# Mutating a helical minibinder against an SMI1/KNR4 family protein

The binder covered a surface made of short helices, the loops around them and a little strand on an SMI1/KNR4 family protein from Tsukamurella spumae. This surface included aromatic and aliphatic side chains, a run of glycines and several acidic residues.

The target sequence, possibly one domain of the protein: MPFENDGLVPWTPEQVQEVEEQIGPLPQEYRDFVLAVGTGDFSPRVVPSAGIIVDGFLSPLYVANRGGGFDAWVPAEYVPVVSGSGGALAIKTGTGEVFIANYDRGVDLGLEDDPSEEIMSRFLDSWNLLVDQMGSWDSIYE

The starting 88-residue minibinder: SLLDKIIDIVTDKLLEKYGDKLPSDVDKEKAKEAAREAAIKYFEKNPEKYEAFNPENLSPVQKDIVDFLAEAASQKLMLEARKKARRQ

A model of the two together, with the target as the first chain:
């Protein structure tokens, strides 16, 4: 497991239930991951071909509520789940596909308060593919 | 008020954990304003969490809420800075 030493904290079943009450059923692979492995910060790494640095799995409260910053631009069918610099990774709830949310592009487009598909690009077919690949990504130590 | 006490706790956490990452023009009043906005938004949706909040002795759930509000406030402050820099 590539995140064994990062101190991730598994969600409780109650936390999963509260999240799903607010945003609907989570894709199964992600749901299993947060219960077994959990969320929290991890050593920063570069998303291949995207120029985004990611450094954490978002907490259950953040997944359910969003922060109201950059993530206000992410359309409702996506759930931001990985935090980063200049962007985030999200799952599309209806399919389980992993998308890149490019917040730098949102700034460049002059987005205000509205969600935009223009910042979203499809990245990987599933959560487990994402987790399996993250162990091989270039790390940034700072 | 209870809300003011919560905002002070969230502001302190925001500055402690995220202060070095925030733009240099974010002062304590801007941080407090972001913390207030995040707290109001969350507790409007979760009034029972507000009523149970004990600022003198935070439970683990209440510590998680403080951590979340501080993170949300920090992201809002970073967005505002990016929008300001883009316009210049």
């Amino acid at each position: 497991m590539p995140f064994e030493n990062d101190g991730l904290v598994p969600w409780t079943p109650e936390q999963v239930q509260e999240v799903e009450e607010q945003i609907g059923p989570l894709p199964q692979e992600y749901r299993d991951f947060v219960l077994a492995v959990g969320t929290g910060d991890f050593s920063p790494r570069v998303v291949p071909s995207a120029g985004i640095i990611v450094d954490g799995f978002l907490s259950p409260l953040y997944v359910a509520n969003r922060g109201g910053g950059f993530d206000a631009w992410v359309p409702a069918e996506y759930v931001p789940v990985v935090s980063g610099s200049g962007g985030a990774l999200a799952i599309k709830t209806g399919t389980g596909e992993v998308f890149i949310a490019n917040y730098d592009r949102g700034v460049d487009l002059g987005l205000e308060d509205d969600p935009s598909e223009e910042i979203m690009s499809r990245f990987l077919d599933s959560w487990n593919l994402l987790v399996d690949q993250m162990g091989s990504w270039d790390s940034i130590y700072e | 008020s209870l809300l003011d006490k919560i905002i002070d706790i969230v502001t302190d956490k925001l500055l402690e954990k995220y202060g070095d990452k925030l733009p240099s023009d974010v002062d304590k009043e801007k941080a407090k304003e972001a913390a207030r906005e995040a707290a109001i938004k969350y507790f409007e949706k979760n009034p029972e969490k507000y009523e149970a909040f004990n600022p003198e002795n935070l439970s683990p759930v209440q510590k998680d809420i403080v951590d979340f509000l501080a993170e949300a406030a920090s992201q809002k402050l970073m967005l505002e800075a990016r929008k300001k820099a883009r316009r210049q």

Nothing here was measured: the structures were computed, and every effect on binding was a prediction drawn from the modelled interface. Each variant was made from, and compared with, the best design so far, called the template. All mutations were in the binder.

## Lys41→Ile and Asp64→Val

Lys41, in binder helix 2, grazed target Gly68, while Asp64, in helix 4, grazed target Gln15 and Leu61. The variant was predicted to bind much worse. Ile41 only brushed target Arg66 through Gly68, and Val64 brushed target Leu61. Hydrogen bonds appeared elsewhere, but both mutations had removed a charge without creating real packing, a plausible cost.

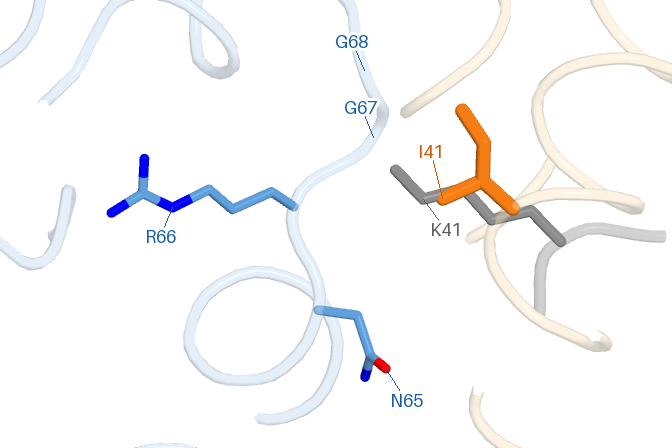
Lys41→Ile beside target Asn65, Arg66, Gly67 and Gly68, with the old side chain gray, the new one orange and the target's residues blue. Throughout, dashed lines are the polar contacts of just the one model drawn; only those that persist from model to model count as bonds in the text.

## Lys45→Pro, Lys49→Tyr and Arg86→Tyr

Lys45 (helix 2) lightly touched target Gln22 and Asn65, Lys49 (helix 3) lightly touched target Glu18, and Arg86 (helix 4) rested on target Val107. Predicted binding was far weaker. Tyr86 kept that contact and hydrogen-bonded to the backbone of target Asp108, but Tyr49 added nothing, Pro45 had no stable contact, and binder Lys83 lost its bonds to target Glu112. Proline, lacking a backbone NH, may have disturbed helix 2.

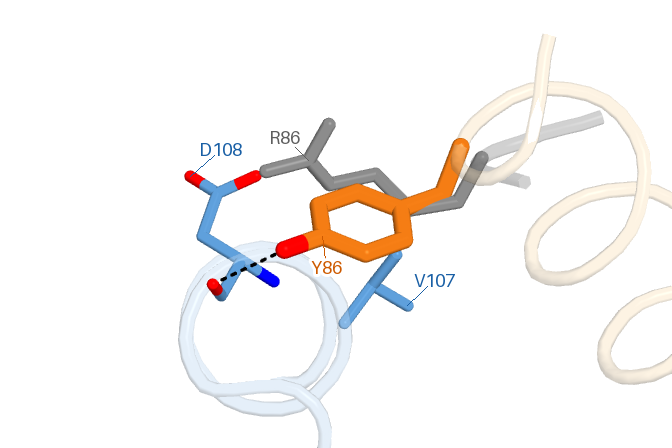
Arg86→Tyr with target Val107 and Asp108.

## Phe68→Leu

Phe68, in helix 4, lay against target Leu61, Tyr62 and Asn65. This single mutation was expected to reduce affinity sharply, and the binder could no longer be placed reliably. Leucine is hydrophobic too, so the site probably needed the size or flat face of the ring.

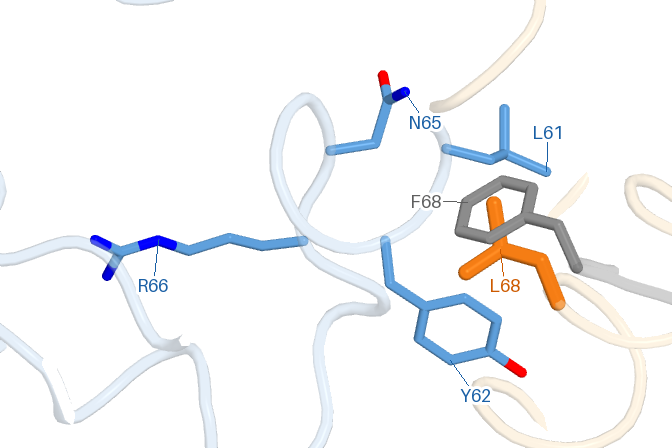
Phe68→Leu with target Leu61, Tyr62, Asn65 and Arg66.

## Tyr42→Thr

Tyr42 reached from helix 2 to target Leu61 and Asn65. The threonine variant was expected to be a much weaker binder. Thr42 made no lasting contact, binder Phe68 moved from target Asn65 toward Arg66, and binder Lys83 let go of target Glu112. Threonine was probably too short to cover the patch that Tyr42 had shared with Phe68.

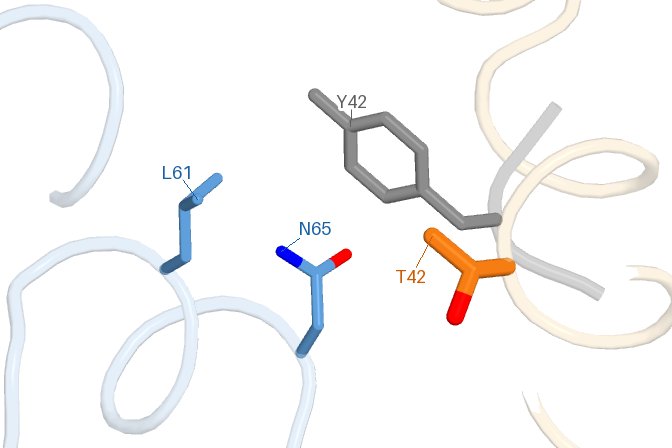
Tyr42→Thr with target Leu61 and Asn65.

## Arg82→Lys

Arg82, late in helix 4, packed against target Phe70 and Val107 and formed a salt bridge with target Asp104. The lysine variant was predicted to bind better and became the template. Lys82 kept all these partners, and binder Phe68 gained contact with target Arg66. The slimmer side chain may have fitted more easily, though the contacts offered little explanation.

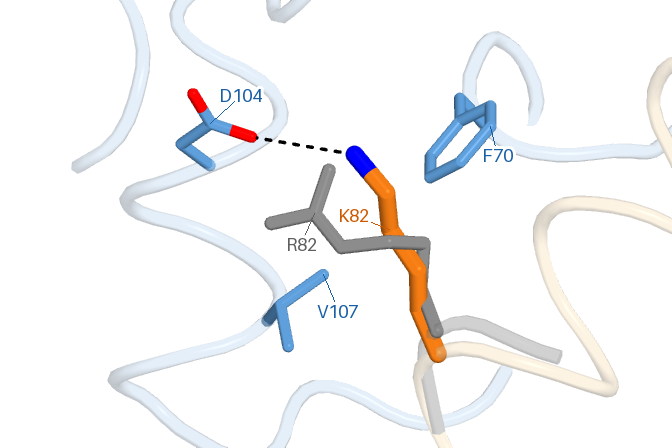
Arg82→Lys with target Phe70, Asp104 and Val107.

## Leu79→Gln

Leu79, in helix 4, sat on target Gly69, Phe70 and Trp73. Glutamine was predicted to diminish binding greatly. Gln79 hydrogen-bonded to the backbone of target Phe70 but lost Trp73, and binder Lys82 came away from target Phe70 and Val107. A polar amide was apparently a poor cover for this aromatic patch, even with a hydrogen bond.

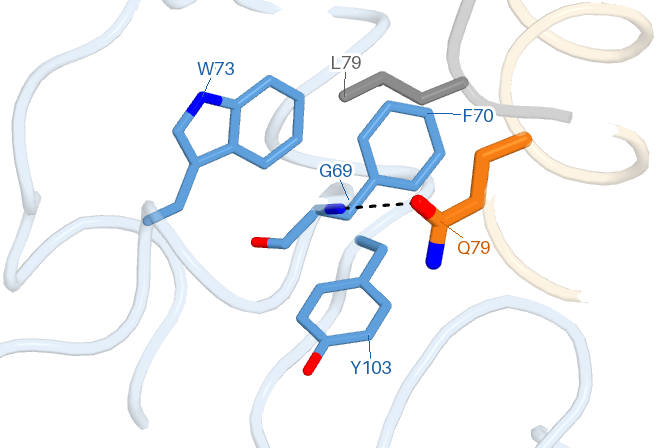
Leu79→Gln with target Gly69, Phe70, Trp73 and Tyr103.

## Lys5→Glu and Glu71→Val

Lys5, in helix 1, had no regular target partner, while Glu71, in helix 4, leaned on target Tyr62. The pair was predicted to bind far worse. Glu5 stayed clear of the target, Val71 still touched target Tyr62, and binder Gln75 gained a hydrogen bond to that tyrosine. These contacts did not explain the loss, though valine's low helix propensity may have contributed.

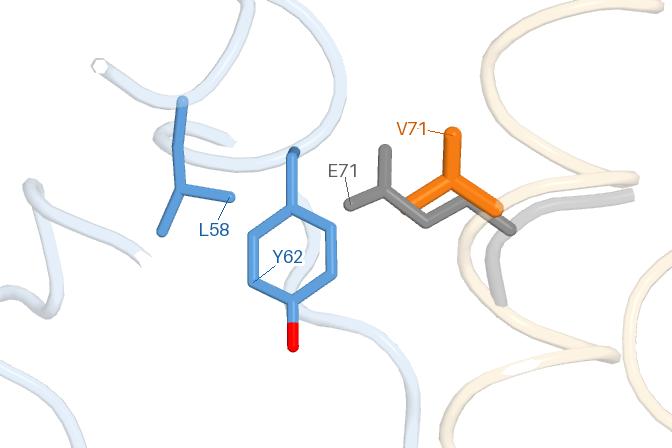
Glu71→Val with target Leu58 and Tyr62.

## Lys45→Pro and Ile65→Arg

Lys45 skimmed target Gln22 and Asn65, and Ile65, in helix 4, skimmed target Leu61. Together the mutations were expected to reduce affinity severely. Pro45 again had no stable partner, Arg65 only skimmed target Leu61, and binder Phe68 lost target Arg66. With so little interface change, damage to the binder's own fold was a possible cause.

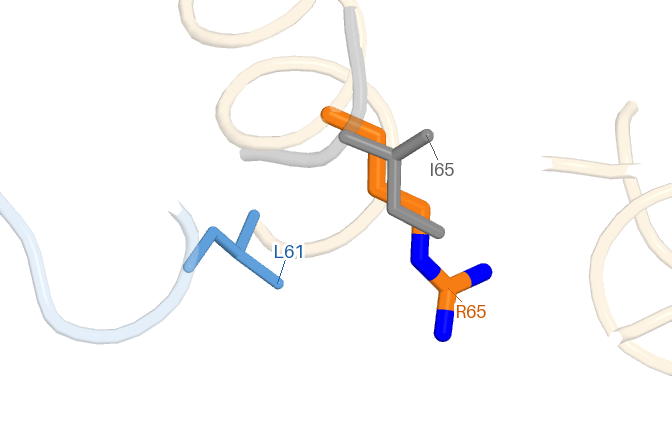
Ile65→Arg beside target Leu61.

## Glu71→Gln, Leu79→Ile and Lys82→Gly

Glu71 contacted target Tyr62, Leu79 covered target Gly69, Phe70 and Trp73, and Lys82 met target Phe70, Val107 and Asp104. Predicted binding was much weaker, and no dependable binding position emerged. Glycine removes a side chain and loosens a helix, while isoleucine branches near the backbone, so either could have spoiled the fit around target Phe70.

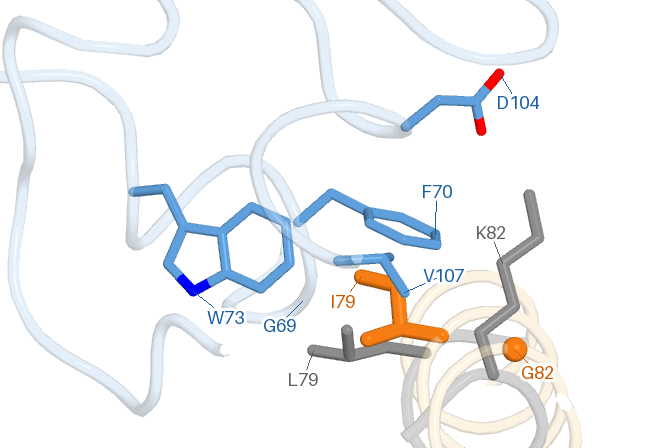
Leu79→Ile and Lys82→Gly, overlaid on the template's pose, with target Gly69, Phe70, Trp73, Asp104 and Val107.

## Gln75→Asp, Leu79→Phe and Lys82→Tyr

Gln75, in helix 4, made only glancing contact with target Tyr62 and Phe70. Leu79 and Lys82 shared target Phe70, with Leu79 also on Trp73 and Lys82 on Val107 and Asp104. The combination was predicted to boost binding and became the template.

Asp75 packed against target Tyr62 and hydrogen-bonded to it. Phe79 kept leucine's partners and added target Ala72. Tyr82 gave up the salt bridge but covered target Phe70, Trp73 and Val107 and hydrogen-bonded to the backbone of Leu111. Fuller aromatic packing and the new hydrogen bonds probably helped, although no mutation could be credited alone.

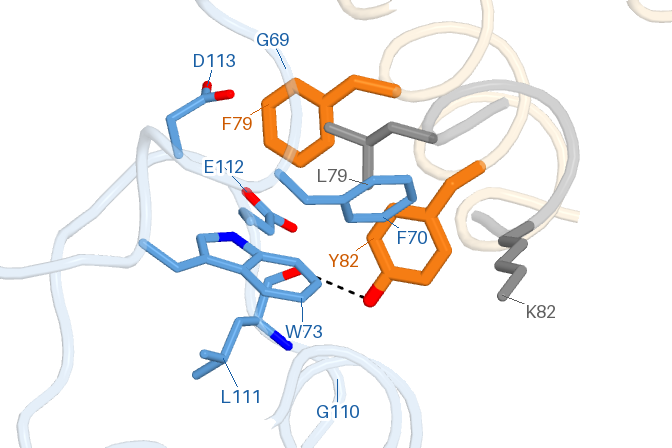
Leu79→Phe and Lys82→Tyr with target Gly69, Phe70, Trp73 and Gly110 through Asp113.

## Lys41→Glu and Glu71→Gln

Lys41 now had no persistent target contact, and Glu71 still lay on target Tyr62. This variant was expected to be a stronger binder and was carried forward. Glu41 made no steady contact, and Gln71 stayed on target Tyr62. Binder Lys17 gained a salt bridge to target Asp41, while binder Lys49 lost one to target Glu18. Binder Asp75 reached target Gly67 but also neared target Asp71, a like charge. Neutralizing binder position 71 may have eased the crowding of negative charges there.

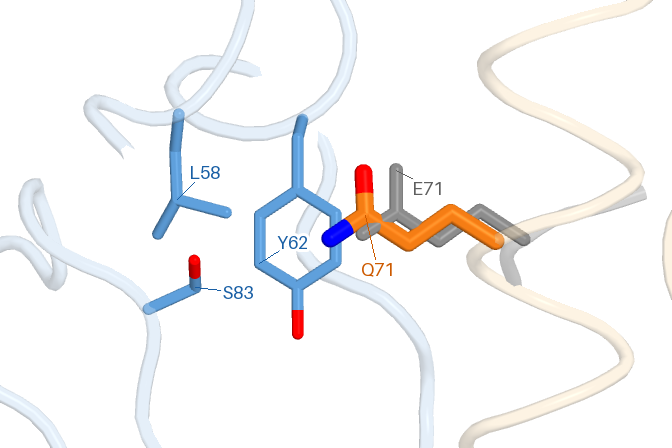
Glu71→Gln with target Leu58, Tyr62 and Ser83.

## Gln71→Met and Tyr82→Met

Gln71 touched target Tyr62, and Tyr82 spanned target Phe70, Trp73 and Val107 while bonding to the Leu111 backbone. Predicted binding was about the same, so the template stayed. Met71 added target Leu58, and Met82 kept the packing without the hydrogen bond. A long nonpolar side chain seemed adequate at position 82, unless gains elsewhere masked a loss.

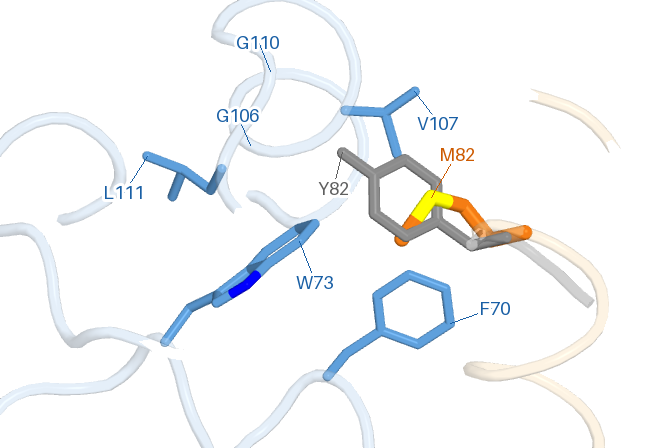
Tyr82→Met with target Phe70, Trp73, Val107 and Leu111.

## Arg86→Lys

Arg86 now hydrogen-bonded to the backbone of target Leu111 and lay against target Glu112. Lysine was expected to leave affinity essentially unchanged and was not kept. Lys86 bonded to the backbone of target Gly110 and formed a salt bridge with target Glu112. This acidic loop apparently accommodated either long, positive side chain.

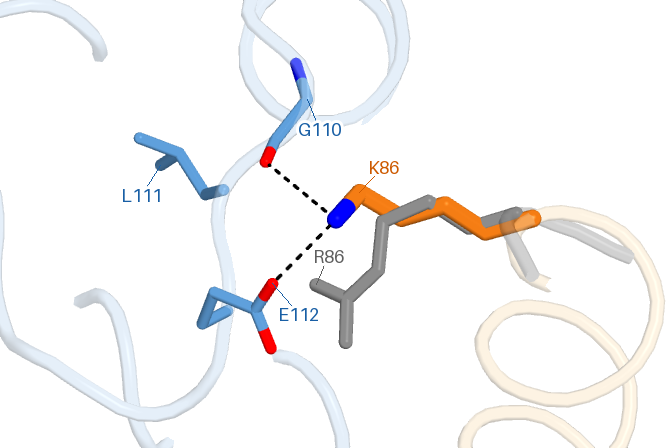
Arg86→Lys with target Gly110, Leu111 and Glu112.

## Gln71→Glu and Tyr82→Lys

Gln71 rested on target Tyr62, and Tyr82 on target Phe70, Trp73 and Val107, with its bond to Leu111. Restoring the earlier residues was predicted to diminish binding. Glu71 kept target Tyr62, but Lys82 touched only target Phe70, without its former salt bridge, and binder Asp75 lost target Gly67. Thinner packing, the returning negative charge, or both could have been responsible.

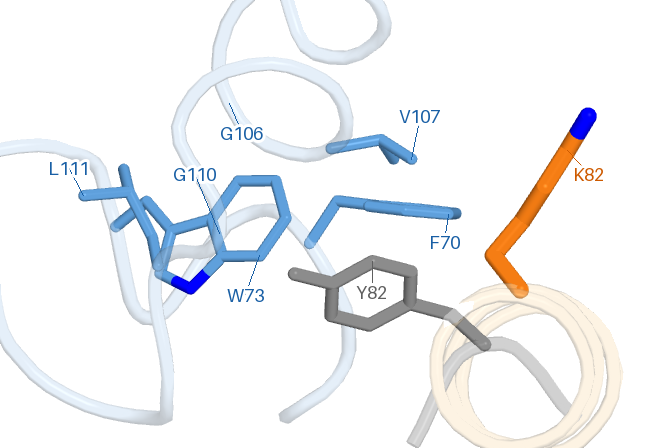
Tyr82→Lys with target Phe70, Trp73, Val107 and Leu111.

## Lys17→Tyr, Phe79→Gln and Tyr82→Phe

Lys17, in helix 1, paired with target Asp41. Phe79 and Tyr82 jointly covered target Phe70 and Trp73, with Tyr82 extending to Val107 and Leu111. The variant was predicted to bind much worse. Tyr17 lost the salt bridge, Gln79 hydrogen-bonded to the backbone of target Gly69, and Phe82 retained only target Phe70. Neither helix 4 residue now reached target Trp73, echoing Leu79→Gln and suggesting that covering this ring mattered.

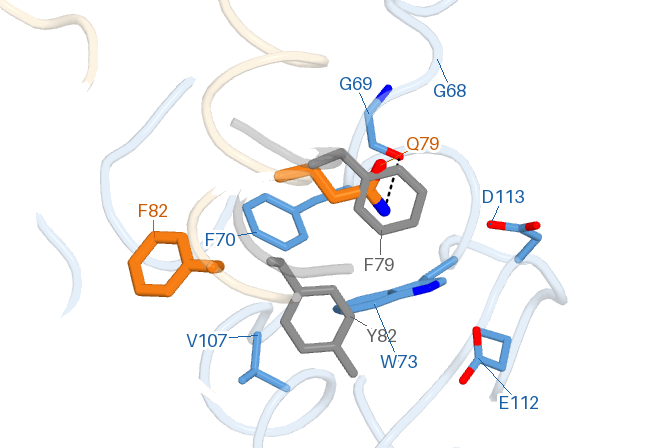
Phe79→Gln and Tyr82→Phe with target Gly69, Phe70, Trp73 and Val107.

## Ala31→Val, Gln71→Glu and Asp75→Lys

Ala31, in helix 2, had no consistent target contact. Gln71 and Asp75 both touched target Tyr62, and Asp75 also hydrogen-bonded to it and lay near target Gly67 and Asp71. The result was expected to be a weaker binder. The pose shifted: Glu71 bonded to target Ser59, Lys75 lay on target Tyr62 and Ser83 without the hydrogen bond, and Val31 remained uninvolved. Binder Tyr42 lost target Leu61, and binder Phe68 lost target Asn65. The rearrangement perhaps outweighed any relief of charge repulsion.

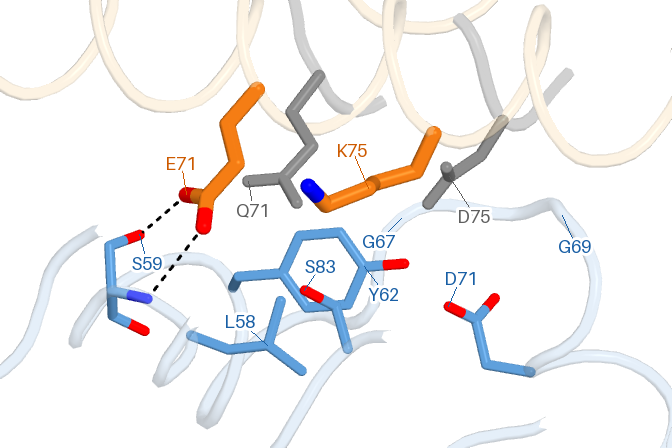
Asp75→Lys and Gln71→Glu with target Ser59, Tyr62, Gly67, Asp71 and Ser83.

## Phe68→Arg and Ala72→Arg

Phe68 covered target Leu61, Tyr62 and Asn65, and Ala72, one helical turn along, sat against target Gly67. Predicted binding was far weaker, with no trustworthy placement of the binder. Losing the ring may have sufficed, as with Phe68→Leu, and arginine may also have been too bulky for the space beside the glycine.

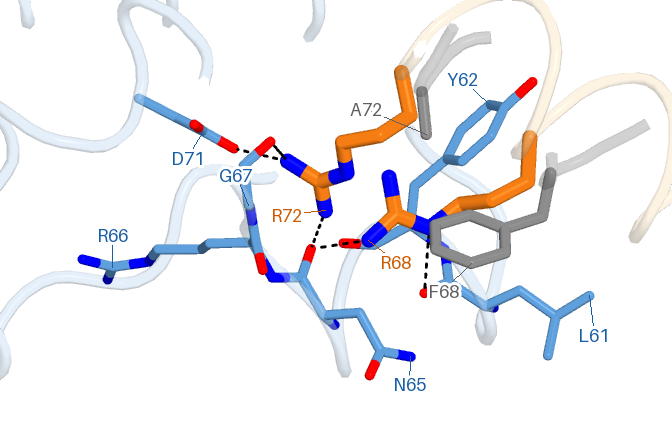
Phe68→Arg and Ala72→Arg with target Leu61, Tyr62, Asn65, Arg66 and Gly67.

## The best design and what the target wanted

The best design carried Lys41→Glu, Glu71→Gln, Gln75→Asp, Leu79→Phe and Arg82→Tyr. It was predicted to bind far better than the start, with a confidently modelled interface.

Its sequence: SLLDKIIDIVTDKLLEKYGDKLPSDVDKEKAKEAAREAAIEYFEKNPEKYEAFNPENLSPVQKDIVDFLAQAASDKLMFEAYKKARRQ

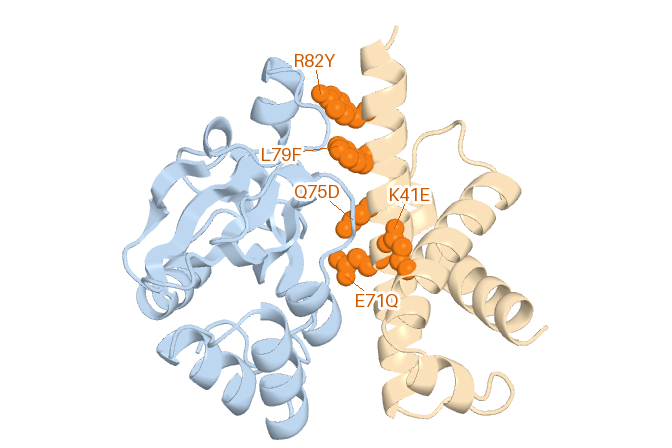
The whole final complex, with the target pale blue, the binder pale orange and the side chains that differ from the start as orange spheres.

The predictions favored an interface carried by binder helix 4, with support from helix 2, across two patches. At target Leu61, Tyr62 and Asn65, they favored the large rings of binder Phe68 and Tyr42. At target Phe70, Trp73 and Val107, they favored a hydrophobic residue at binder position 79 and broad packing from position 82, with Phe79 and Tyr82 in the best design and Met82 tolerated alongside Met71.

Between the patches, the favored binder had a neutral residue at 71, a small Ala72 against target Gly67, and Asp75 hydrogen-bonded to target Tyr62, though none was tested alone. At the edges, arginine or lysine at binder position 86 suited the acidic loop, while binder Lys83 and Lys17 paired with target Asp113 and Asp41.

The predictions argued most clearly against shrinking the rings at binder positions 42 and 68 or putting polar glutamine at 79. Less directly, they discouraged proline or glycine within the helices and bulk at position 72. New hydrogen bonds did not rescue variants that uncovered the target's aromatic surface.